Student: The target is the bacterial malonyl-[acyl-carrier protein] O-methyltransferase.

Target sequence: MDIDWDDAADTFDREPDHGLRDPVVRTAWDERLGGWLPDRPGDLLDLGCGTGSLSLLAAERGFRVTGVDLSPRMTERARAKLAGTGAEVLTGDAARPPVEGRAFDVVLARHVVWALPDHEAALRHWWSLLRPGGRLVLVEGVWGGTGIPAERLTAALAQLNAEPRYERLSGDARLWGREVDDERYVVVATAP

Starting minibinder: GIEEKKEKLRKLIEKFPDFARDFLIEEGIDPENISDDDLDLSLDFFEVIWLMRGETVEEVLAE

Predicted starting complex, target first:
């Protein structure tokens, strides 16, 4: 098979669900991320950053990114992907990230909250890392009974007196590389 | 070995097909064609997630 990286867009249409490698999926996430993040770039903490996909999009928008993931293999991949961007990648616990004494304009977490046994404590801690006017951006969902329903996440944020804004993402097949019929969403909350 | 890891990952994907598909794809891993280089990364993903939940992958697969 002849792989032509210069024509990757055509090849990606045949290979669904490649994350940032598929330009349709990448553009969809970049567009959505642009709508959730503040217009003026600042300090962004990407919790459970994995291989750095959302961190890269944020860094390309001018944010000073710190990514955190518990897996050393993930952070190694993220450092390679983020090379030249100035982003920092730390191996650590997303629930209690190793950023003591720091504050952020954005705390971003995609598909992390559902896995935390004490998500209320984690959310309270993350909320405390935000500067006034900073945003907590949480991308979550429910996959065949796995995940966290928006009602439960919103209830947890209400304990912080946060006023979260909900946006359903299930209807945007570009984000998933396929049509989905389960609950996928983002919640954005601004710290006072 | 490699064959034990592949079987473990195959079982995880069978048990959580939508979850595994979406989450691996978000990391740039094709769940239908996982390279040997990505095998350990894929398994680490599941281990980390279930460890955060207070479980091991072995416990989850035994359910």
């Amino acid at each position: 098979m002849d792989i032509d990286w210069d024509d990757a867009a055509d090849t990606f249409d045949r290979e669904p669900d490649h994350g940032l490698r598929d330009p349709v999926v990448r553009t969809a996430w970049d567009e959505r991320l642009g709508g959730w993040l503040p217009d003026r770039p600042g300090d962004l903490l990407d919790l459970g950053c994995g291989t750095g996909s959302l961190s890269l999009l944020a860094a390309e928008r001018g944010f000073r990114v710190t990514g955190v993931d518990l897996s050393p293999r993930m952070t190694e991949r993220a450092r390679a992907k983020l090379a030249g961007t100035g982003a920092e990648v730390l191996t650590g616990d997303a629930a209690r990230p190793p950023v003591e004494g720091r504050a952020f304009d954005v705390v971003l977490a995609r598909h992390v909250v559902w896995a935390l046994p004490d998500h209320e404590a984690a959310l309270r801690h993350w909320w405390s890392l935000l500067r006034p006017g900073g945003r907590l951006v949480l991308v979550e969902g429910v996959w065949g009974g796995t995940g966290i329903p928006a009602e439960r996440l919103t209830a947890a944020l209400a304990q912080l007196n946060a006023e979260p804004r909900y946006e359903r993402l299930s209807g945007d097949a570009r984000l998933w590389g396929r049509e989905v019929d389960d609950e996928r969403y983002v919640v954005v909350a601004t710290a006072p | 070995g490699i064959e034990e890891k592949k079987e473990k990952l195959r079982k995880l994907i069978e048990k959580f097909p939508d979850f595994a598909r979406d989450f691996l794809i978000e990391e740039g891993i094709d769940p239908e064609n996982i390279s040997d280089d990505d095998l350990d990364l894929s398994l680490d993903f599941f281990e980390v997630i279930w460890l955060m939940r207070g479980e091991t992958v072995e416990e989850v697969l035994a359910e």

Tutor: All structures and binding changes here are computed predictions, unconfirmed by measurement.

Student: What do the binder edits p.Ile49Met and p.Met52Tyr do? In helix 3, Ile49 rests on target Trp114 and Met52 on target Leu116.

Tutor: Predicted binding is greatly improved, and this mutant becomes the template. Met49 keeps the Trp114 contact. Tyr52 packs against target Leu70, Ala115 and Leu116, and hydrogen-bonds to Asp93 and the Ala94 backbone. A ring with a polar tip seems to suit that site, though the pair shares the credit.

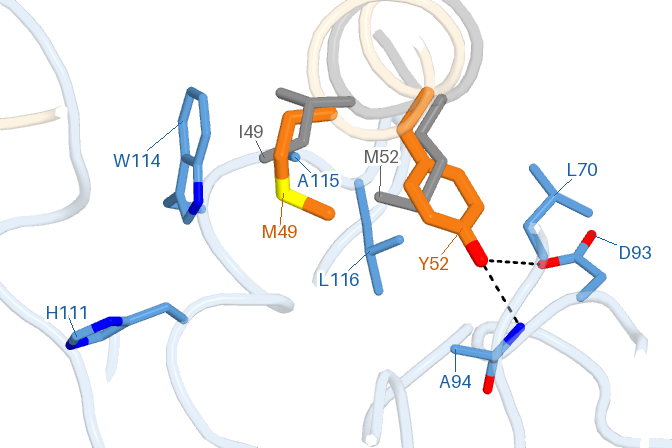
Edits p.Ile49Met and p.Met52Tyr near target Asp93, Trp114 and Leu116, with old side chains gray, new ones orange and target residues blue. Only one of the repeated predictions is pictured each time, with dashes for its possible hydrogen bonds; only those that persist from model to model count as bonds in the text.

Student: What about p.Glu32Lys, at a loop position with no steady target contact?

Tutor: It is predicted to be harmless but no help, so the template stays. Lys32 reaches target Asp6 and Ala9, but the pose shifts and binder Phe23 and Glu26 leave target His111. Gains and losses may cancel.

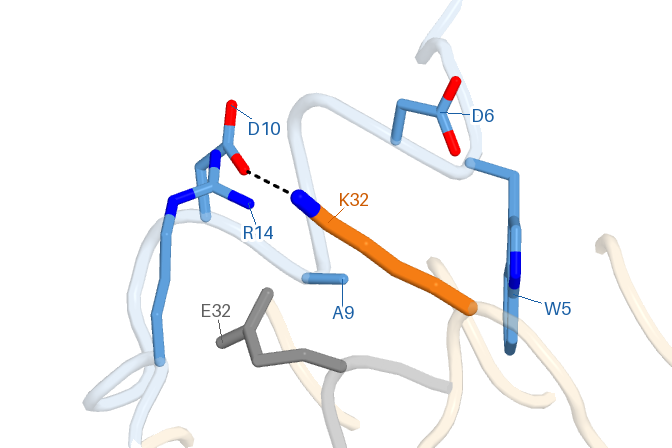
Edit p.Glu32Lys near target Asp6 and Ala9, with the old binder laid onto the new pose.

Student: And p.Tyr52Phe? That tyrosine both packs and bonds to target Asp93 and Ala94.

Tutor: The mutant scores far below the template. Phe52 retains the packing but makes neither hydrogen bond. Since only the hydroxyl is removed, those bonds probably supply much of the tyrosine's value.

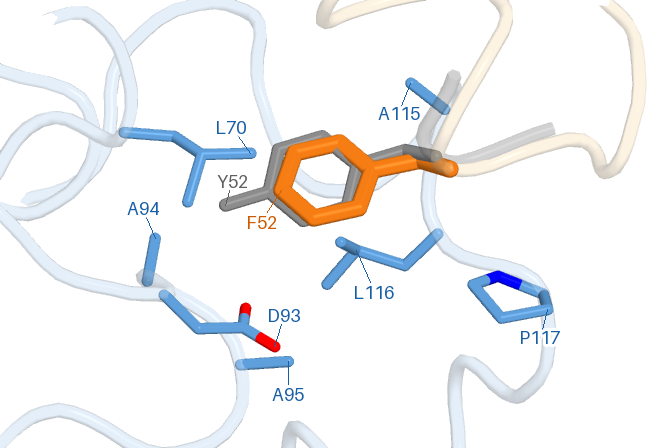
Edit p.Tyr52Phe among target Leu70, Asp93, Ala94 and Leu116.

Student: How does p.Ile29Tyr fare? Ile29 sits in a loop, without a consistent target partner.

Tutor: The predicted effect is negative. Tyr29 only grazes target Phe12, His18 and Arg21, while binder Trp50 loses target Trp114 and binder Arg21 stops packing against target Arg178. The ring apparently gains too little to offset this.

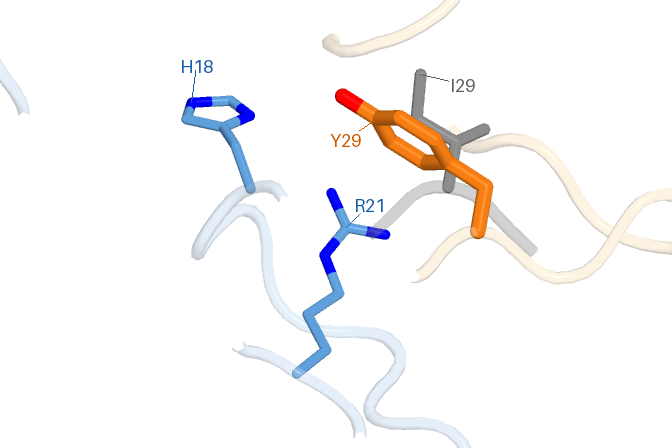
Edit p.Ile29Tyr beside target His18 and Arg21.

Student: Suppose we combine p.Phe19Leu and p.Tyr52Met. Phe19, in helix 2, lies against target Trp114, Trp143 and Thr146, while Tyr52 bonds to Asp93 and Ala94.

Tutor: That mutant is inferior by the score. Leu19 loses Thr146, Met52 loses Leu70 and both hydrogen bonds, and the pose moves. Either ring's removal could contribute.

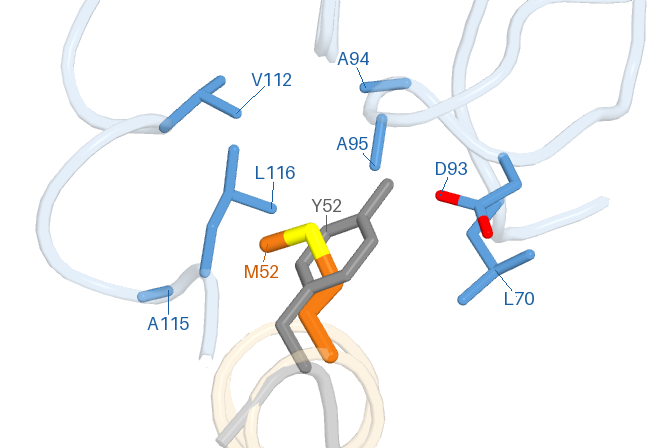
Edit p.Tyr52Met among target Leu70, Asp93, Ala115 and Leu116.

Student: What of p.Phe23Leu with p.Arg53Trp? Phe23 touches target His111 and Trp143, and Arg53 touches target Trp114 and Ala115.

Tutor: Predicted binding is reduced. Leu23 keeps both partners. Trp53 bonds to the Ala115 backbone and reaches Pro117 but leaves Trp114, and binder Tyr52 slips off target Leu70. The bulky ring may disturb its neighbor, though neither edit is isolated.

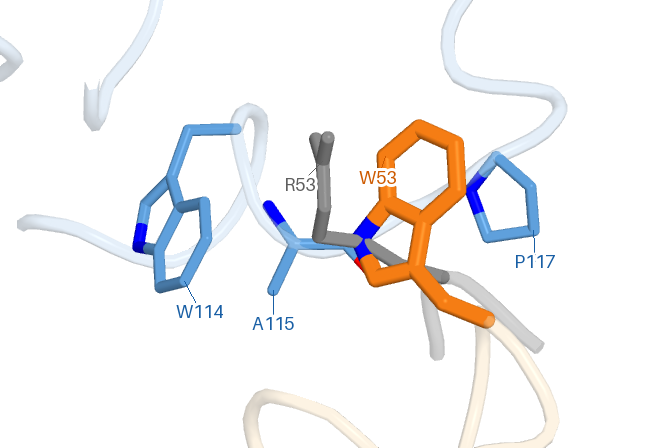
Edit p.Arg53Trp beside target Trp114, Ala115 and Pro117.

Student: What happens with p.Asp38Pro? Asp38, early in helix 3, forms a salt bridge with target Arg77.

Tutor: It is predicted to be very harmful. Pro38 meets target Phe12 in a shifted pose. The bridge is gone, as is the bond from binder Asp37's backbone to Arg77. Both the missing charge and proline's rigid backbone could be responsible.

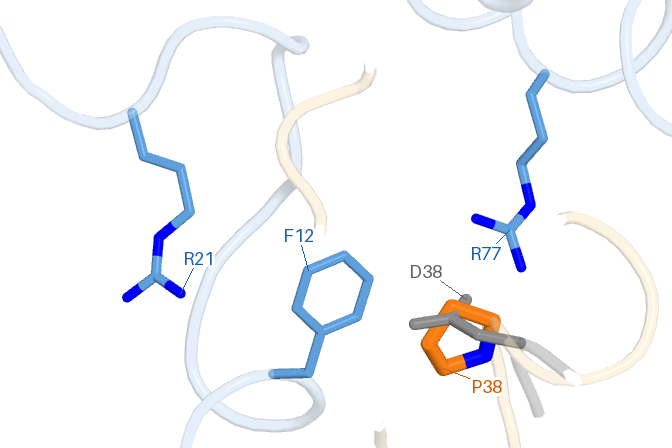
Edit p.Asp38Pro with target Phe12, Arg21 and Arg77.

Student: And p.Glu26Asp with p.Tyr52Met? Glu26 pairs with target Arg110 and bonds to Ser53 and His111, while Tyr52 holds target Asp93 and Ala94.

Tutor: The predicted effect is strongly negative. The shorter Asp26 keeps its hydrogen bonds but not the salt bridge, and the pose shifts. Met52 again lacks tyrosine's bonds, a likely cost, though the edits cannot be separated.

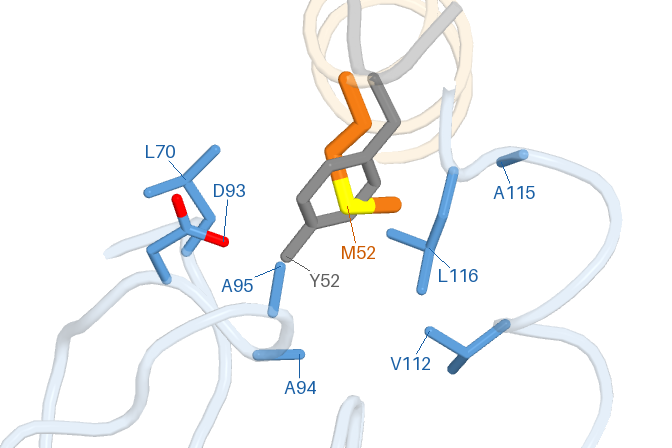
Edit p.Tyr52Met near target Asp93, Ala94 and Leu116.

Student: How about p.Asp44Tyr? In helix 3, Asp44 bonds to target Ser71 and forms a salt bridge with Arg73.

Tutor: This scores far below the template. Tyr44 merely leans on Arg73, losing both polar links, and binder Asp40 no longer packs there. A neutral ring seems a poor substitute for a compact acid facing arginine.

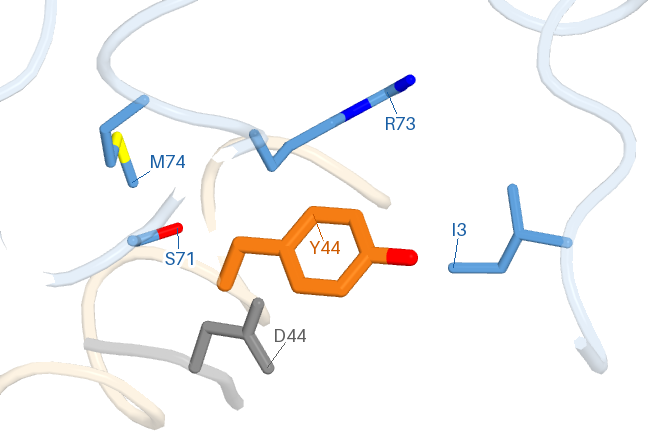
Edit p.Asp44Tyr beside target Ser71, Arg73 and Met74.

Student: What does p.Tyr52Val do, replacing the ring that spans target Leu70, Asp93 and Leu116?

Tutor: Predicted binding is sharply reduced. Val52 touches only target Ala115 and Leu116. It is presumably too short for Leu70, and its side chain cannot hydrogen-bond.

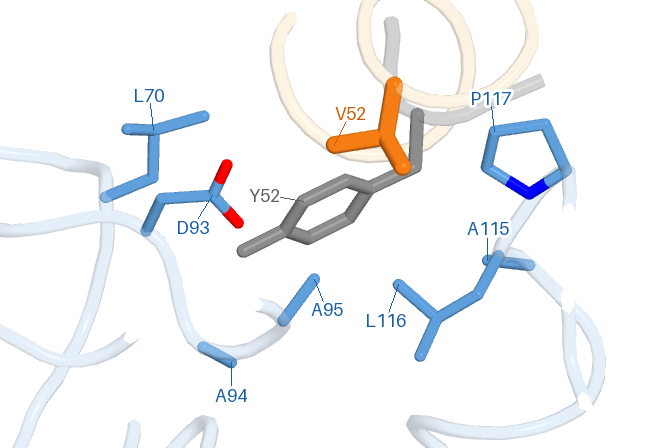
Edit p.Tyr52Val among target Leu70, Asp93, Ala115 and Leu116.

Student: Consider p.Asp22Ser with p.Arg53Thr. Asp22 bridges target Arg178 and Arg184 and bonds to Trp143, while Arg53 rests on target Trp114 and Ala115.

Tutor: The mutant is far inferior by the score. Ser22 retains just a hydrogen bond to Arg184, Thr53 hardly reaches Ala115, and binder Asp18 loses its bridge to Arg178. Lost charge pairing and lost packing may both matter.

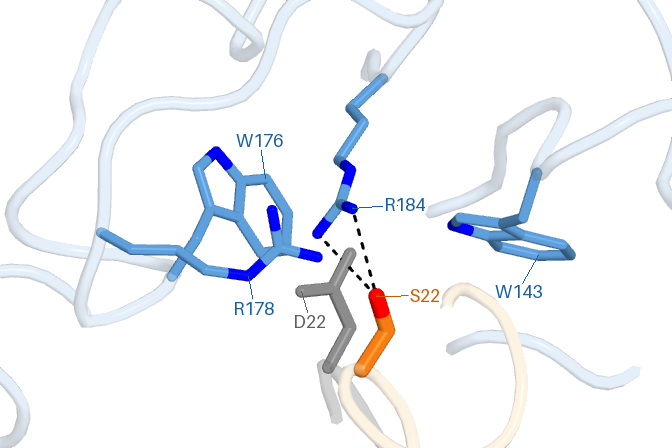
Edit p.Asp22Ser near target Trp143, Arg178 and Arg184.

Student: And p.Leu51Ile, where the leucine only brushes target Leu70?

Tutor: It is predicted to be harmful. Ile51 makes the same faint contact, so local packing does not explain the result. Binder Phe45 loses target Met74, perhaps because isoleucine's branching near the backbone unsettles helix 3.

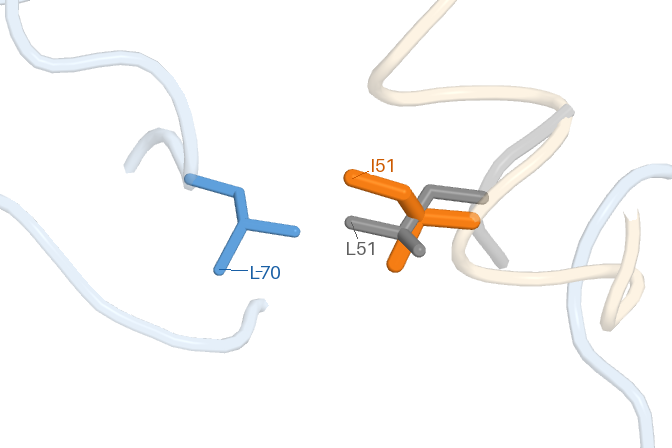
Edit p.Leu51Ile beside target Leu70.

Student: What about p.Asp37Asn plus p.Val48Met? Asp37's backbone bonds to target Arg77, and Val48 sits against target Leu70 and Ser71.

Tutor: Together they score far below the template. Both positions keep their partners, but the pose changes, bringing the binder's first helix against target Ile3 and Trp5. Methionine might crowd the site, but the contacts give no clear cause.

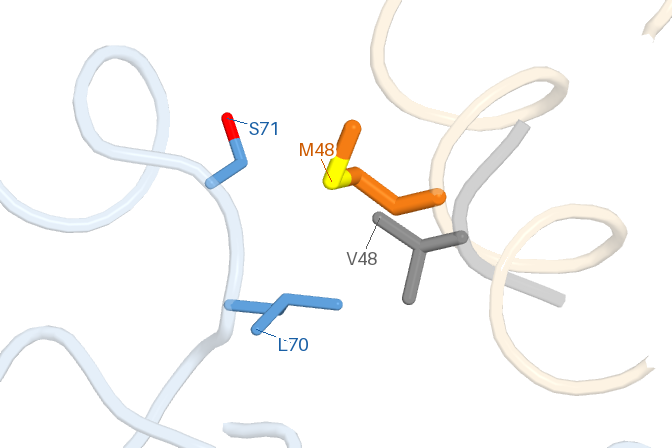
Edit p.Val48Met against target Leu70 and Ser71.

Student: How does p.Glu26Gln fare, given Glu26's salt bridge with target Arg110 and bond to His111?

Tutor: Predicted binding is essentially unchanged, and the template stands. Gln26 hydrogen-bonds to both residues, suggesting that a neutral polar group of similar length can replace the charge.

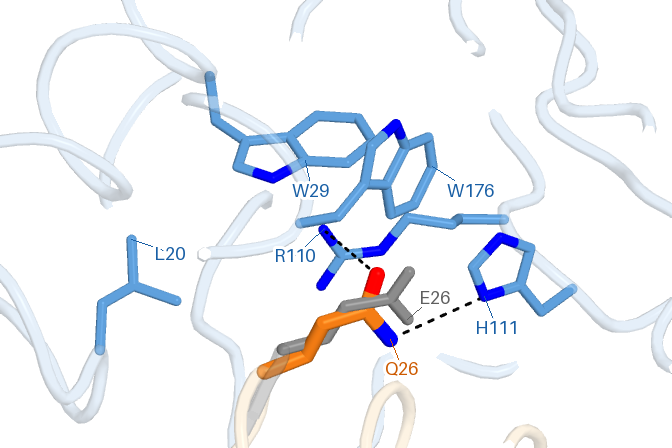
Edit p.Glu26Gln near target Arg110 and His111.

Student: And p.Glu27Ala? Glu27, in helix 2, packs against and hydrogen-bonds to target Thr51.

Tutor: It scores about level with the template, which is retained. The pose shifts and Ala27 bonds to Thr51 through its backbone, so the glutamate side chain appears dispensable.

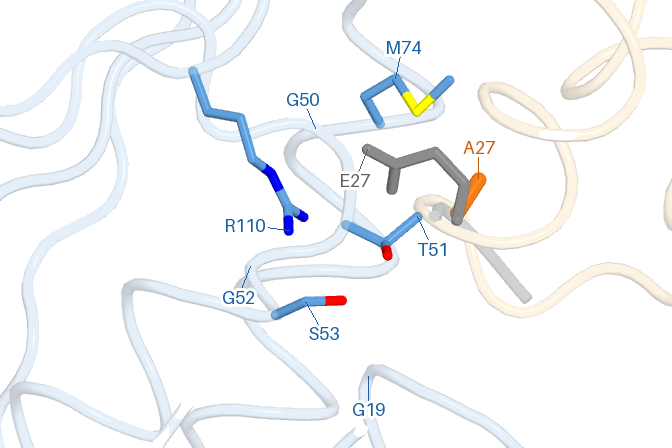
Edit p.Glu27Ala near target Thr51, Ser53 and Met74.

Student: What does p.Ile25Phe do? Ile25, also in helix 2, touches target Val25.

Tutor: The predicted effect is positive, making this the template. Phe25 contacts target Gly19, Val25, Trp176 and Gly177, with a backbone-to-backbone bond to Gly19. Binder Phe23 trades target His111 for Met74, and binder Glu26 also leaves His111. The ring's broader packing probably outweighs those losses.

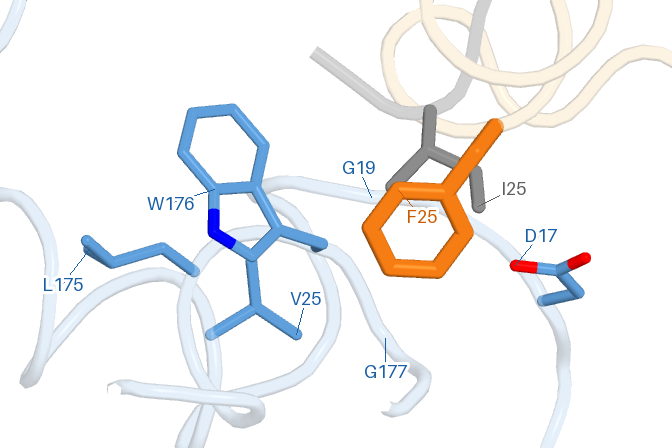
Edit p.Ile25Phe among target Gly19, Val25, Trp176 and Gly177.

Student: And p.Asp40Glu? Asp40, in helix 3, packs against target Arg73 and forms a salt bridge with it.

Tutor: The mutant is superior by the score and is carried forward. Glu40 makes the same contacts, so they do not explain the gain, although the extra length might ease the pairing.

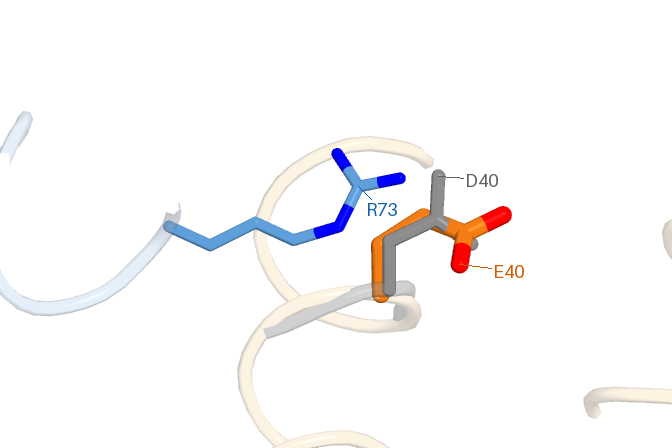
Edit p.Asp40Glu beside target Arg73.

Student: Which design comes out best overall?

Tutor: The one carrying p.Ile25Phe, p.Asp40Glu, p.Ile49Met and p.Met52Tyr. It scores far above the start, with a confidently predicted interface.

Final sequence: GIEEKKEKLRKLIEKFPDFARDFLFEEGIDPENISDDDLELSLDFFEVMWLYRGETVEEVLAE

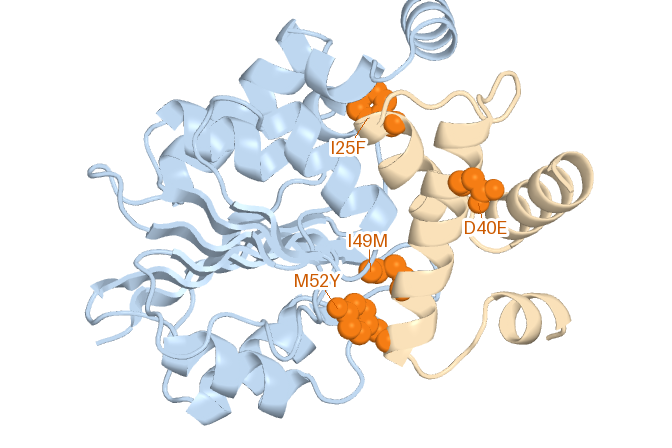
The final complex, with the target pale blue, the binder pale orange and side chains differing from the start as orange spheres.

Student: So what does this target want from a binder?

Tutor: The predictions favor an interface carried by helices 2 and 3, mixing aromatic packing with acids that face target arginines. The clearest preference is binder Tyr52, whose ring packs by target Leu70 and Leu116 while its hydroxyl reaches Asp93 and Ala94. Binder Phe25 suits the patch around target Val25 and Trp176. Binder Phe19, Met49, Trp50 and Arg53 cover target Trp114, though their separate contributions are unresolved.

Acids are favored at binder positions 40 and 44, facing target Arg73, and probably at 38, facing Arg77, and 22, facing Arg178 and Arg184. Binder position 26 tolerates glutamine, 27 alanine and 32 lysine.

The predictions argue against losing the hydroxyl at binder position 52, and against tyrosine at 29 or 44, proline at 38 and isoleucine at 51. Shortening 19, 22 or 53, or enlarging 48, also looks risky, but that evidence comes only from paired edits.